Designing a minibinder against a tail fiber protein

The target is a tail fiber protein, with the sequence: MALNNFSNANFVFSLNGRVISDWGEAANPCNEEPMSPKATMRKGQGGNAVALDHPNPGRRVTLSLNPGGNDSAYVQGLFNSNAVVTCSKQQIGTLEAAVGTEGRIVNDGPVGRGGATNITDDVYIIEFNTWSGSKGG

The starting binder is: SNDEAAARRERMRRALRSAAQLEADEREVSRALEERGRQQGLSPEEIRAQQEFNRRFVRRVIREPRRAA

Predicted structure:
């Protein structure tokens, strides 16, 4: 009988060399989004030498980890030491991957939201200056 | 001792640490890709392809810092 592995992430994420696996209950425990709306980069323009206007807008990654676990302690240590971090994220079953570099953990707690009932994930926000992605295809 | 020689040795140490770190990171990620791929029903061949794709992509981004055009 195949159990529902809902808590298993369909990706592998590493931060400074450590695979993060102790994901909390959030639906998107490793959420990534552009740091700015970033309108400077346009695809399809034909120019090949980099648009010259900095086409890499960076990424904000929000990690939601089980509270008090070993992964949360690891990330807290990086925050406390002001470490510069590198991450990688690979989707399982696809040729989709990304690497973030020159990252800084800018927040070591929930951004304006606490636990709803009784369990609160440890939430960390990491802002990467450089983000490189690849898609299969 | 000359500060120049010390700087050169530190630069060498950083290069060696980076290579060793990359290899250690690759092993840990490959292990995780195998475990999670198996849990999600990927065949051994699909898992191996995922591992190789990830390894090549990450090495390209990290080890080859030429200007990505």
């Amino acid at each position: 009988m195949a159990l529902n592995n809902f808590s298993n992430a369909n990706f592998v994420f590493s931060l400074n060399g450590r695979v993060i696996s102790d994901w909390g209950e959030a639906a998107n425990p490793c959420n990534e989004e552009p740091m700015s709306p970033k309108a400077t980069m346009r695809k399809g323009q034909g120019g090949n030498a980099v648009a010259l206007d900095h086409p890499n807008p960076g990424r904000r990654v929000t990690l939601s980890l089980n509270p008090g676990g070993n992964d949360s302690a690891y990330v807290q240590g990086l925050f406390n030491s002001n470490a510069v971090v590198t991450c990688s994220k690979q989707q399982i079953g696809t040729l989709e991957a990304a690497v973030g570099t020159e990252g800084r953990i800018v927040n070591d707690g929930p951004v304006g939201r606490g636990g709803a009932t009784n369990i609160t994930d440890d939430v960390y926000i990491i802002e990467f200056n450089t983000w490189s992605g690849s898609k299969g295809g | 001792s000359n500060d120049e020689a010390a700087a050169r040795r530190e630069r060498m140490r950083r290069a060696l640490r980076s290579a060793a770190q990359l290899e250690a990171d690759e092993r840990e990620v490959s292990r995780a890709l195998e475990e999670r791929g198996r849990q999600q029903g990927l065949s051994p061949e699909e898992i191996r392809a995922q591992q190789e794709f990830n390894r090549r992509f990450v090495r390209r981004v990290i080890r080859e810092p030429r200007r990505a055009a």

Every structure and outcome here reflects how a prediction model sees the interface, and none is a laboratory measurement.

Problem: The binder's Phe53, on helix 2, rests against the target's Gln90, Leu95 and Ala97. What does mutating phenylalanine 53 to histidine do?

Solution: It is predicted to improve binding and is kept. His53 hydrogen-bonds to the target's Ser134 and Leu95 backbone, while binder Gln21 and Leu22 gain packing on target Thr86. Either change may contribute.

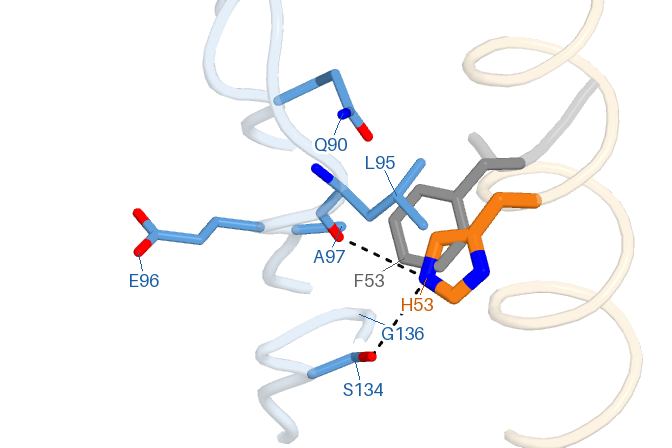
Phenylalanine 53 (gray) to histidine (orange), with target Gln90, Leu95, Ala97 and Ser134 in blue. These views use one predicted model apiece and draw its polar contacts as dashes; only those that persist from model to model count as bonds in the text.

Problem: In the binder's loop, Leu42 touches target Gly93. Does changing leucine 42 to methionine matter?

Solution: Predicted binding is about the same, so leucine stays. Methionine, also hydrophobic, makes the same contact.

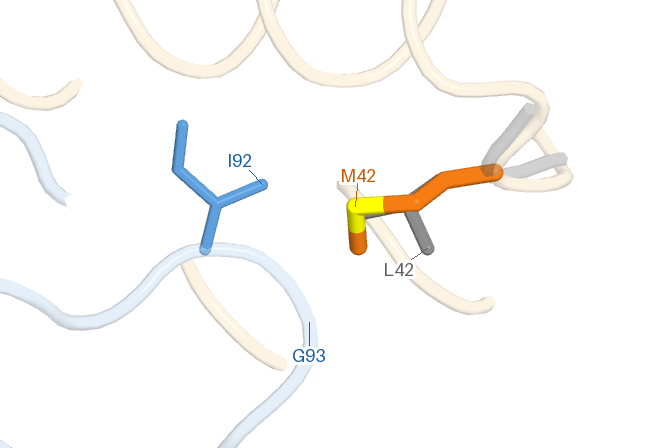
Leucine 42 to methionine, beside target Ile92 and Gly93.

Problem: Binder Ala32, on helix 1, meets target Val12 and Val19, while Ala68, on helix 2, only grazes the target. What follows from mutating alanine 32 to tryptophan and alanine 68 to tyrosine?

Solution: The pair leaves predicted binding roughly unchanged and is dropped. Trp32 trades target Val12 for Ser21 and Tyr68 finds no lasting partner, so the extra bulk seems to add little.

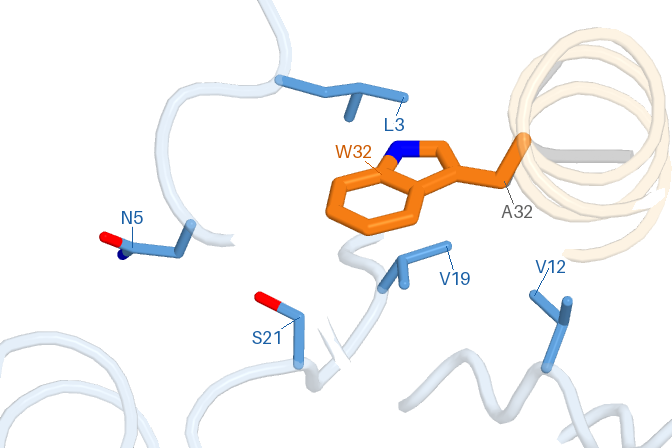
Alanine 32 to tryptophan, near target Val12, Val19 and Ser21.

Problem: Gln50, on binder helix 2, hydrogen-bonds to the backbone of target Gln91, Gly93 and Thr94 and lies against the loop from Ile92 to Thr94. How does glutamine 50 to asparagine fare?

Solution: This design is predicted to bind far worse than the best design so far. The shorter amide keeps the hydrogen bonds but loses the packing, and binder Gln21 and Leu22 leave target Thr86. Packing may matter more here than those bonds.

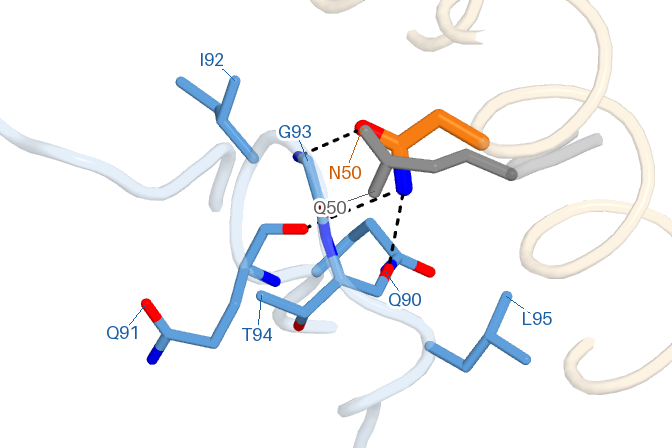
Glutamine 50 to asparagine, with target Gln91, Ile92, Gly93 and Thr94.

Problem: Leu33, on binder helix 1, sits against target Val12 and Gln90. What happens on changing leucine 33 to phenylalanine?

Solution: The mutation is predicted to impair binding severely. The ring also reaches target Gln91 and Ile92, but binder Asp25 loses contacts with target Ser14 and Asn16. The larger side chain may disturb how the helix sits.

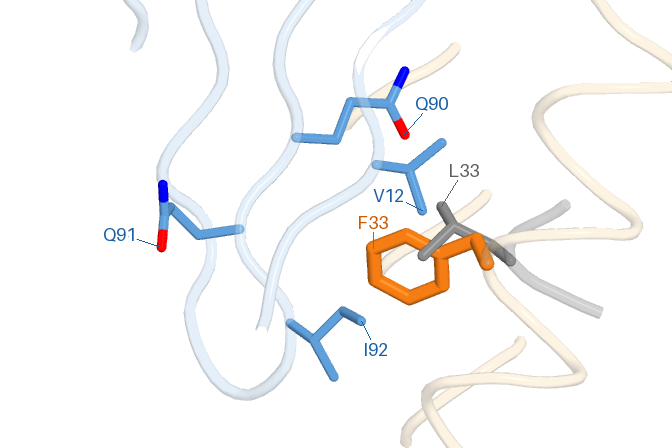
Leucine 33 to phenylalanine, among target Val12, Gln90, Gln91 and Ile92.

Problem: On binder helix 1, Asp25 hydrogen-bonds to target Ser14, Thr86 and the backbone of Asn16 and Gly17. Binder Arg36 bonds to the target's Ala9 backbone and touches Ile92. What comes of aspartate 25 to methionine with arginine 36 to glutamine?

Solution: The design is predicted to bind far more weakly. Met25 merely touches target Gly17, and Gln36 retains only Ile92. Losing the aspartate's hydrogen bonds is a likely cause, though the two mutations are not separated.

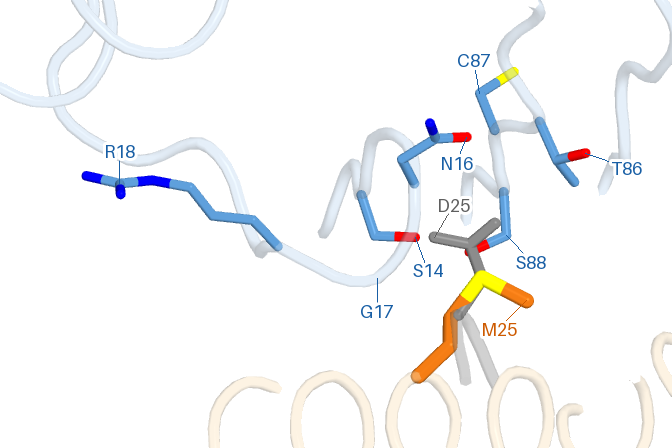
Aspartate 25 to methionine, with target Ser14, Asn16, Gly17 and Thr86.

Problem: Binder Gln50 still packs and hydrogen-bonds along the target loop from Ile92 to Thr94. What about glutamine 50 to leucine?

Solution: Predicted to bind more tightly, this becomes the best design so far. Leu50 gives up the hydrogen bonds and leans on target Ile92, while binder Asn54 gains a bond to target Ser88 and binder Val61 meets target Val99. As the asparagine suggested, packing appears to suit this spot better than polar bonds alone.

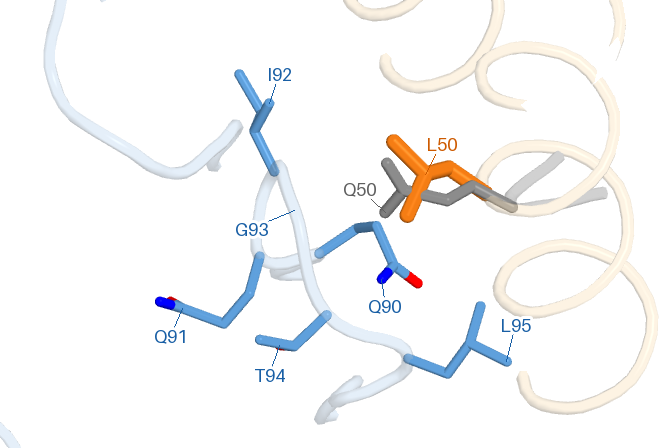
Glutamine 50 to leucine, beside target Gln90, Ile92, Gly93 and Thr94.

Problem: On binder helix 1, Leu22 covers target Thr86, Val99 and Thr101, while Glu28 skims target Ser14, Gly17 and Val19. What is the effect of leucine 22 to isoleucine with glutamate 28 to aspartate?

Solution: Together they are predicted to impair binding greatly. The binder shifts, Ile22 has no stable contact, and Asp28 remains peripheral. Isoleucine, branched nearer the backbone, may fit less well, but either mutation could be responsible.

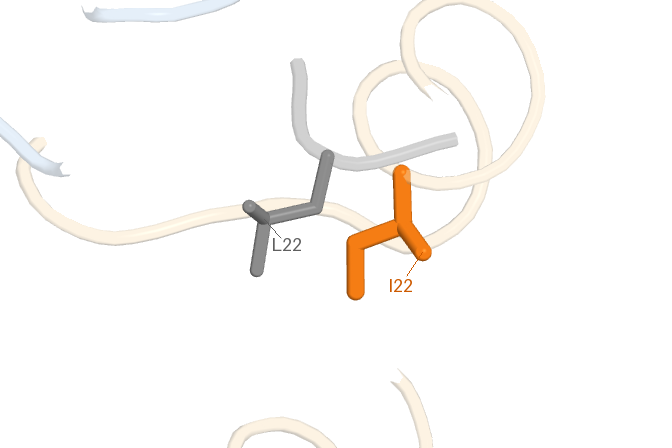
Leucine 22 to isoleucine, with the earlier binder overlaid on the new pose and no target residue near enough to draw.

Problem: Binder Arg36 now bonds to the backbone of target Phe11 and touches Ile92. What does arginine 36 to leucine change?

Solution: Predicted binding hardly moves, and arginine stays. Leucine keeps the Ile92 contact without the hydrogen bond, suggesting that the bond is dispensable.

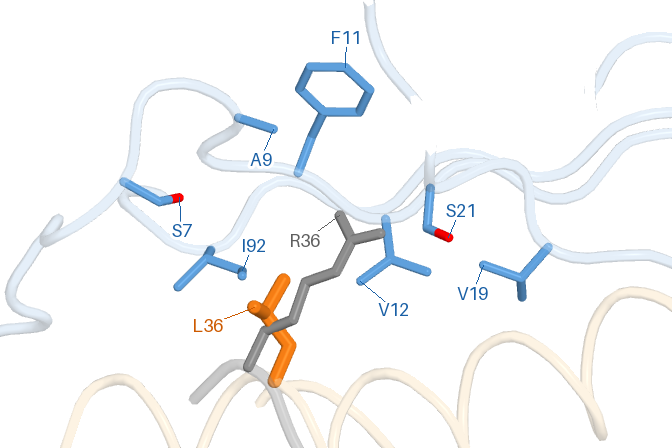
Arginine 36 to leucine, near target Phe11, Val12 and Ile92.

Problem: Binder His53 bonds to the target's Leu95 backbone and touches Ala97. Its neighbor Asn54 bonds to target Ser88 and touches Gln90. How do histidine 53 to asparagine and asparagine 54 to aspartate fare together?

Solution: The design is predicted to bind much worse. The binder repositions, and Asn53 bonds to target Gln90 instead of Leu95, while Asp54 keeps Ser88. The lost ring, the new negative charge or both could be the cause.

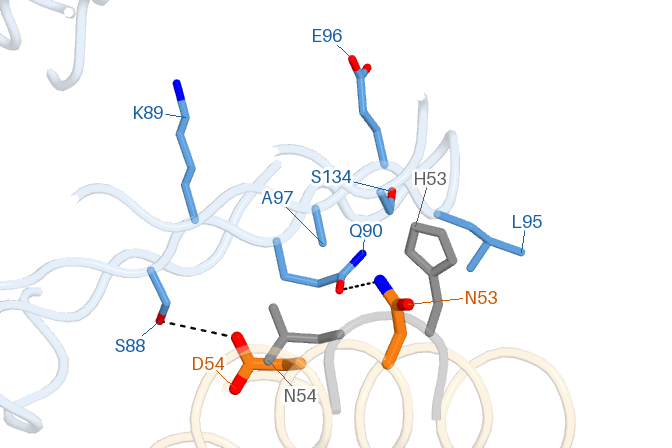
Histidine 53 to asparagine and asparagine 54 to aspartate, with target Ser88, Gln90, Leu95 and Ala97.

Problem: Val29, on binder helix 1, contacts target Val12 and Ser88, and binder His53 lies over target Leu95 and Ala97. What results from valine 29 to isoleucine with histidine 53 to phenylalanine?

Solution: Predicted binding matches the best design so far, which stays. Ile29 adds target Phe13 and Ser14, while Phe53 spreads over more of the target but loses the backbone bond. Gains and losses may cancel, or histidine's earlier advantage may depend on its surroundings.

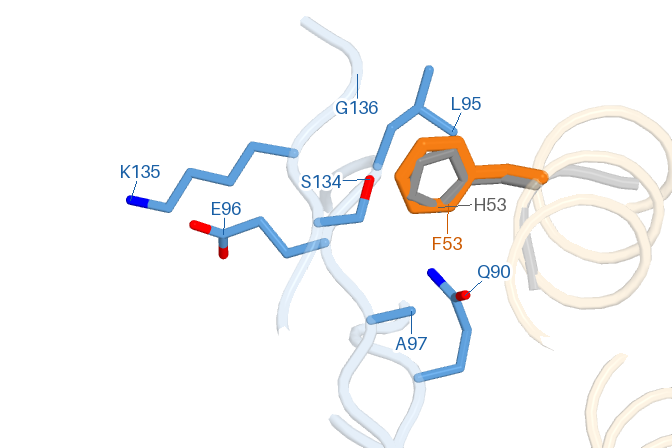
Histidine 53 to phenylalanine, with target Leu95, Glu96, Ala97 and Ser134.

Problem: Binder Glu28 makes only glancing contact with target Ser14, Gly17 and Val19. What happens with glutamate 28 to lysine?

Solution: The charge reversal is predicted to impair binding sharply. Lys28 bonds to the target's Gly17 backbone, but binder Gln21 loses its bonds to target Asn16 and Val84. The glutamate's own slight contacts do not explain so large an effect.

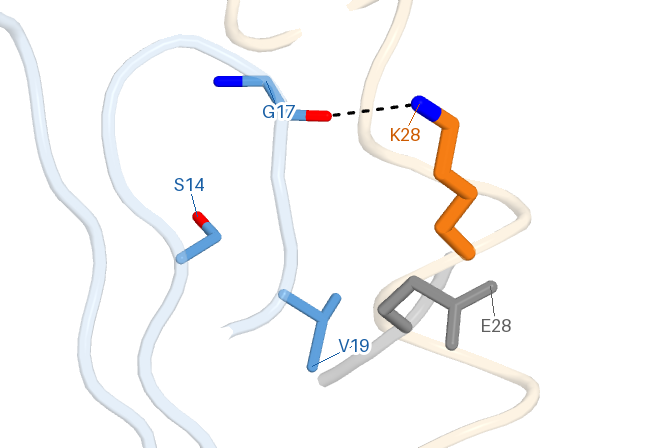
Glutamate 28 to lysine, beside target Ser14, Gly17 and Val19.

Problem: Binder Asp25 hydrogen-bonds to target Ser14, Asn16, Gly17 and Thr86, and binder Arg36 to target Phe11. What do aspartate 25 to isoleucine and arginine 36 to leucine do?

Solution: This design is predicted to bind much more weakly. The binder moves, leaving Ile25 scarcely in contact, although Leu36 finds additional packing. Since Leu36 alone was neutral, the loss points to position 25, where isoleucine cannot replace the carboxylate's hydrogen bonds.

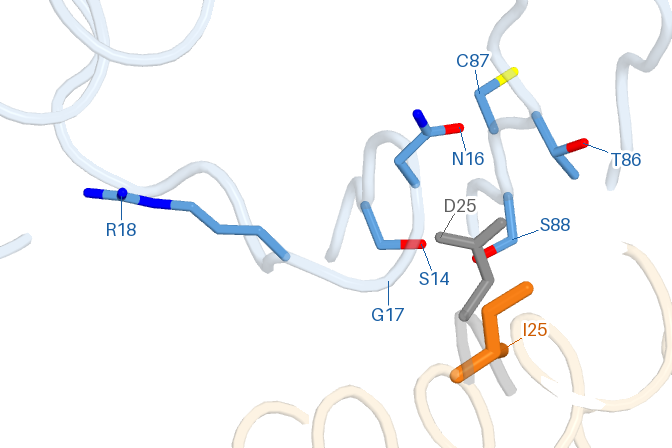
Aspartate 25 to isoleucine, with target Ser14, Asn16, Gly17 and Thr86.

Problem: Gln21, on binder helix 1, bonds to target Asn16 and the Val84 backbone and rests on Thr86. How does glutamine 21 to threonine compare?

Solution: The design is predicted to bind about as well, so glutamine remains. Thr21 touches target Asn16 and bonds to Thr86, apparently exchanging one polar arrangement for another.

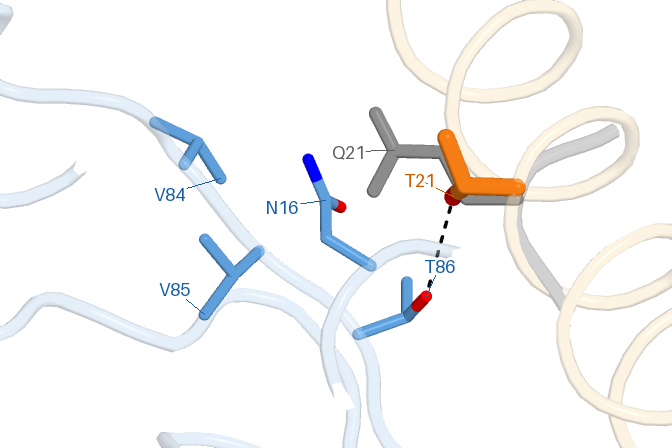
Glutamine 21 to threonine, near target Asn16, Val84 and Thr86.

Problem: Val61, on binder helix 2, touches target Val99. Does valine 61 to isoleucine make a difference?

Solution: No real change in binding is predicted, and valine is retained. Isoleucine meets the same residue, and its extra carbon finds no new partner.

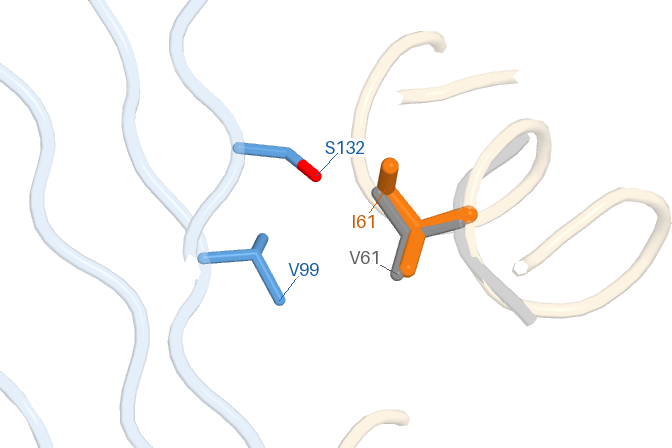
Valine 61 to isoleucine, with target Val99 and Ser132.

Problem: On binder helix 2, Phe57 spans two target strands, from Ala97 to Val99 and from Ser132 to Ser134, while Pro65 brushes target Thr130. What follows from phenylalanine 57 to glutamate with proline 65 to leucine?

Solution: The design is predicted to bind better, and both mutations are kept. Glu57 still lies against target Ala97, Val99 and Ser134 and adds a hydrogen bond to Ser132. Leu65 only grazes target Thr101, but removing proline may steady the helix. Neither mutation can be credited alone.

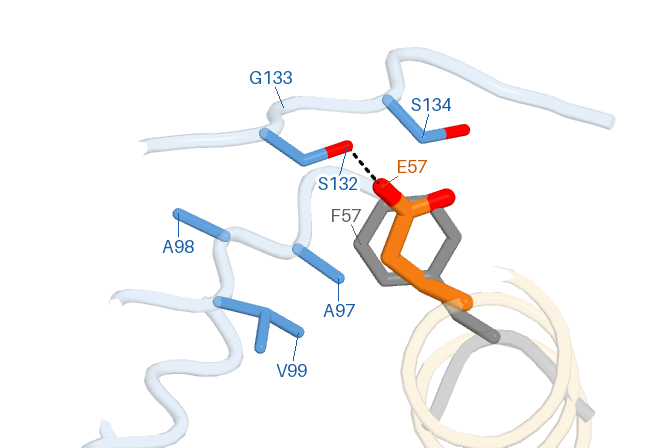
Phenylalanine 57 to glutamate, over target Ala97, Val99, Ser132 and Ser134.

Problem: Binder Leu50 contacts target Gln90 and Ile92, and binder Glu57 bonds to target Ser132. What about leucine 50 to alanine with glutamate 57 to leucine?

Solution: Predicted binding stays level, and neither is adopted. Ala50 loses target Ile92, but binder Leu33 and Leu42 take up that contact, which may compensate. Leu57 packs across the same strands, suggesting that the glutamate's hydrogen bond is not essential.

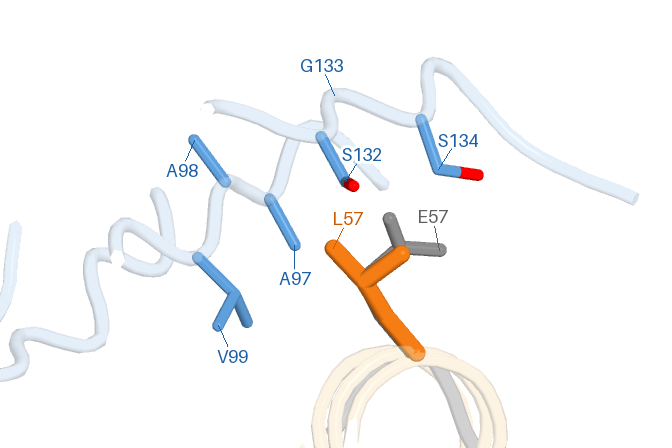
Glutamate 57 to leucine, over target Ala97, Val99, Ser132 and Ser134.

The best design overall carries glutamine 50 to leucine, phenylalanine 53 to histidine, phenylalanine 57 to glutamate and proline 65 to leucine. It is predicted to bind far better than the start, with a confidently modelled interface.

Its sequence is: SNDEAAARRERMRRALRSAAQLEADEREVSRALEERGRQQGLSPEEIRALQEHNRREVRRVIRELRRAA

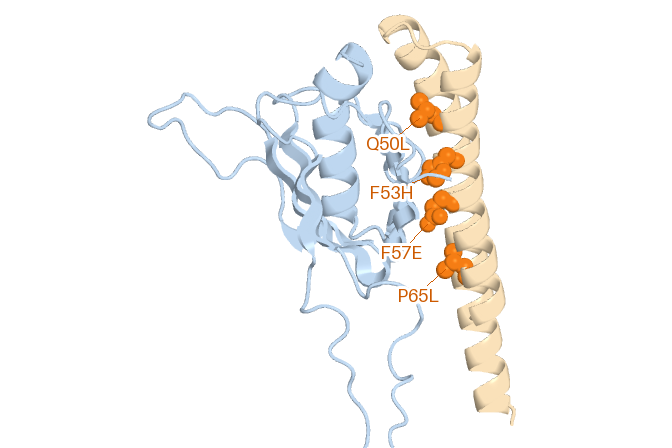
The final complex, with the target pale blue, the binder pale orange and the mutated side chains as orange spheres.

Against this target, the predictions favor two helices laid over its strands. On binder helix 1, they favor aspartate at 25 to hydrogen-bond with target Ser14, Asn16, Gly17 and Thr86, supported by a polar residue at binder position 21 and leucine at 22. Medium-sized aliphatic side chains at 29 and 33 cover target Val12. On helix 2, they favor leucine at 50 against target Ile92, a ring such as histidine at 53 over target Leu95, and asparagine at 54 beside target Ser88. Binder positions 57 and 61 supply packing on target Val99.

Binder positions 32, 36, 42 and 61 tolerate the substitutions tried. The predictions argue against hydrophobic residues at 25, lysine at 28, phenylalanine at 33 and asparagine at 50, and against pairing Ile22 with Asp28 or Asn53 with Asp54. Every large predicted loss comes with lost contacts at binder position 21, 22 or 25, so that patch is worth checking even after a distant mutation.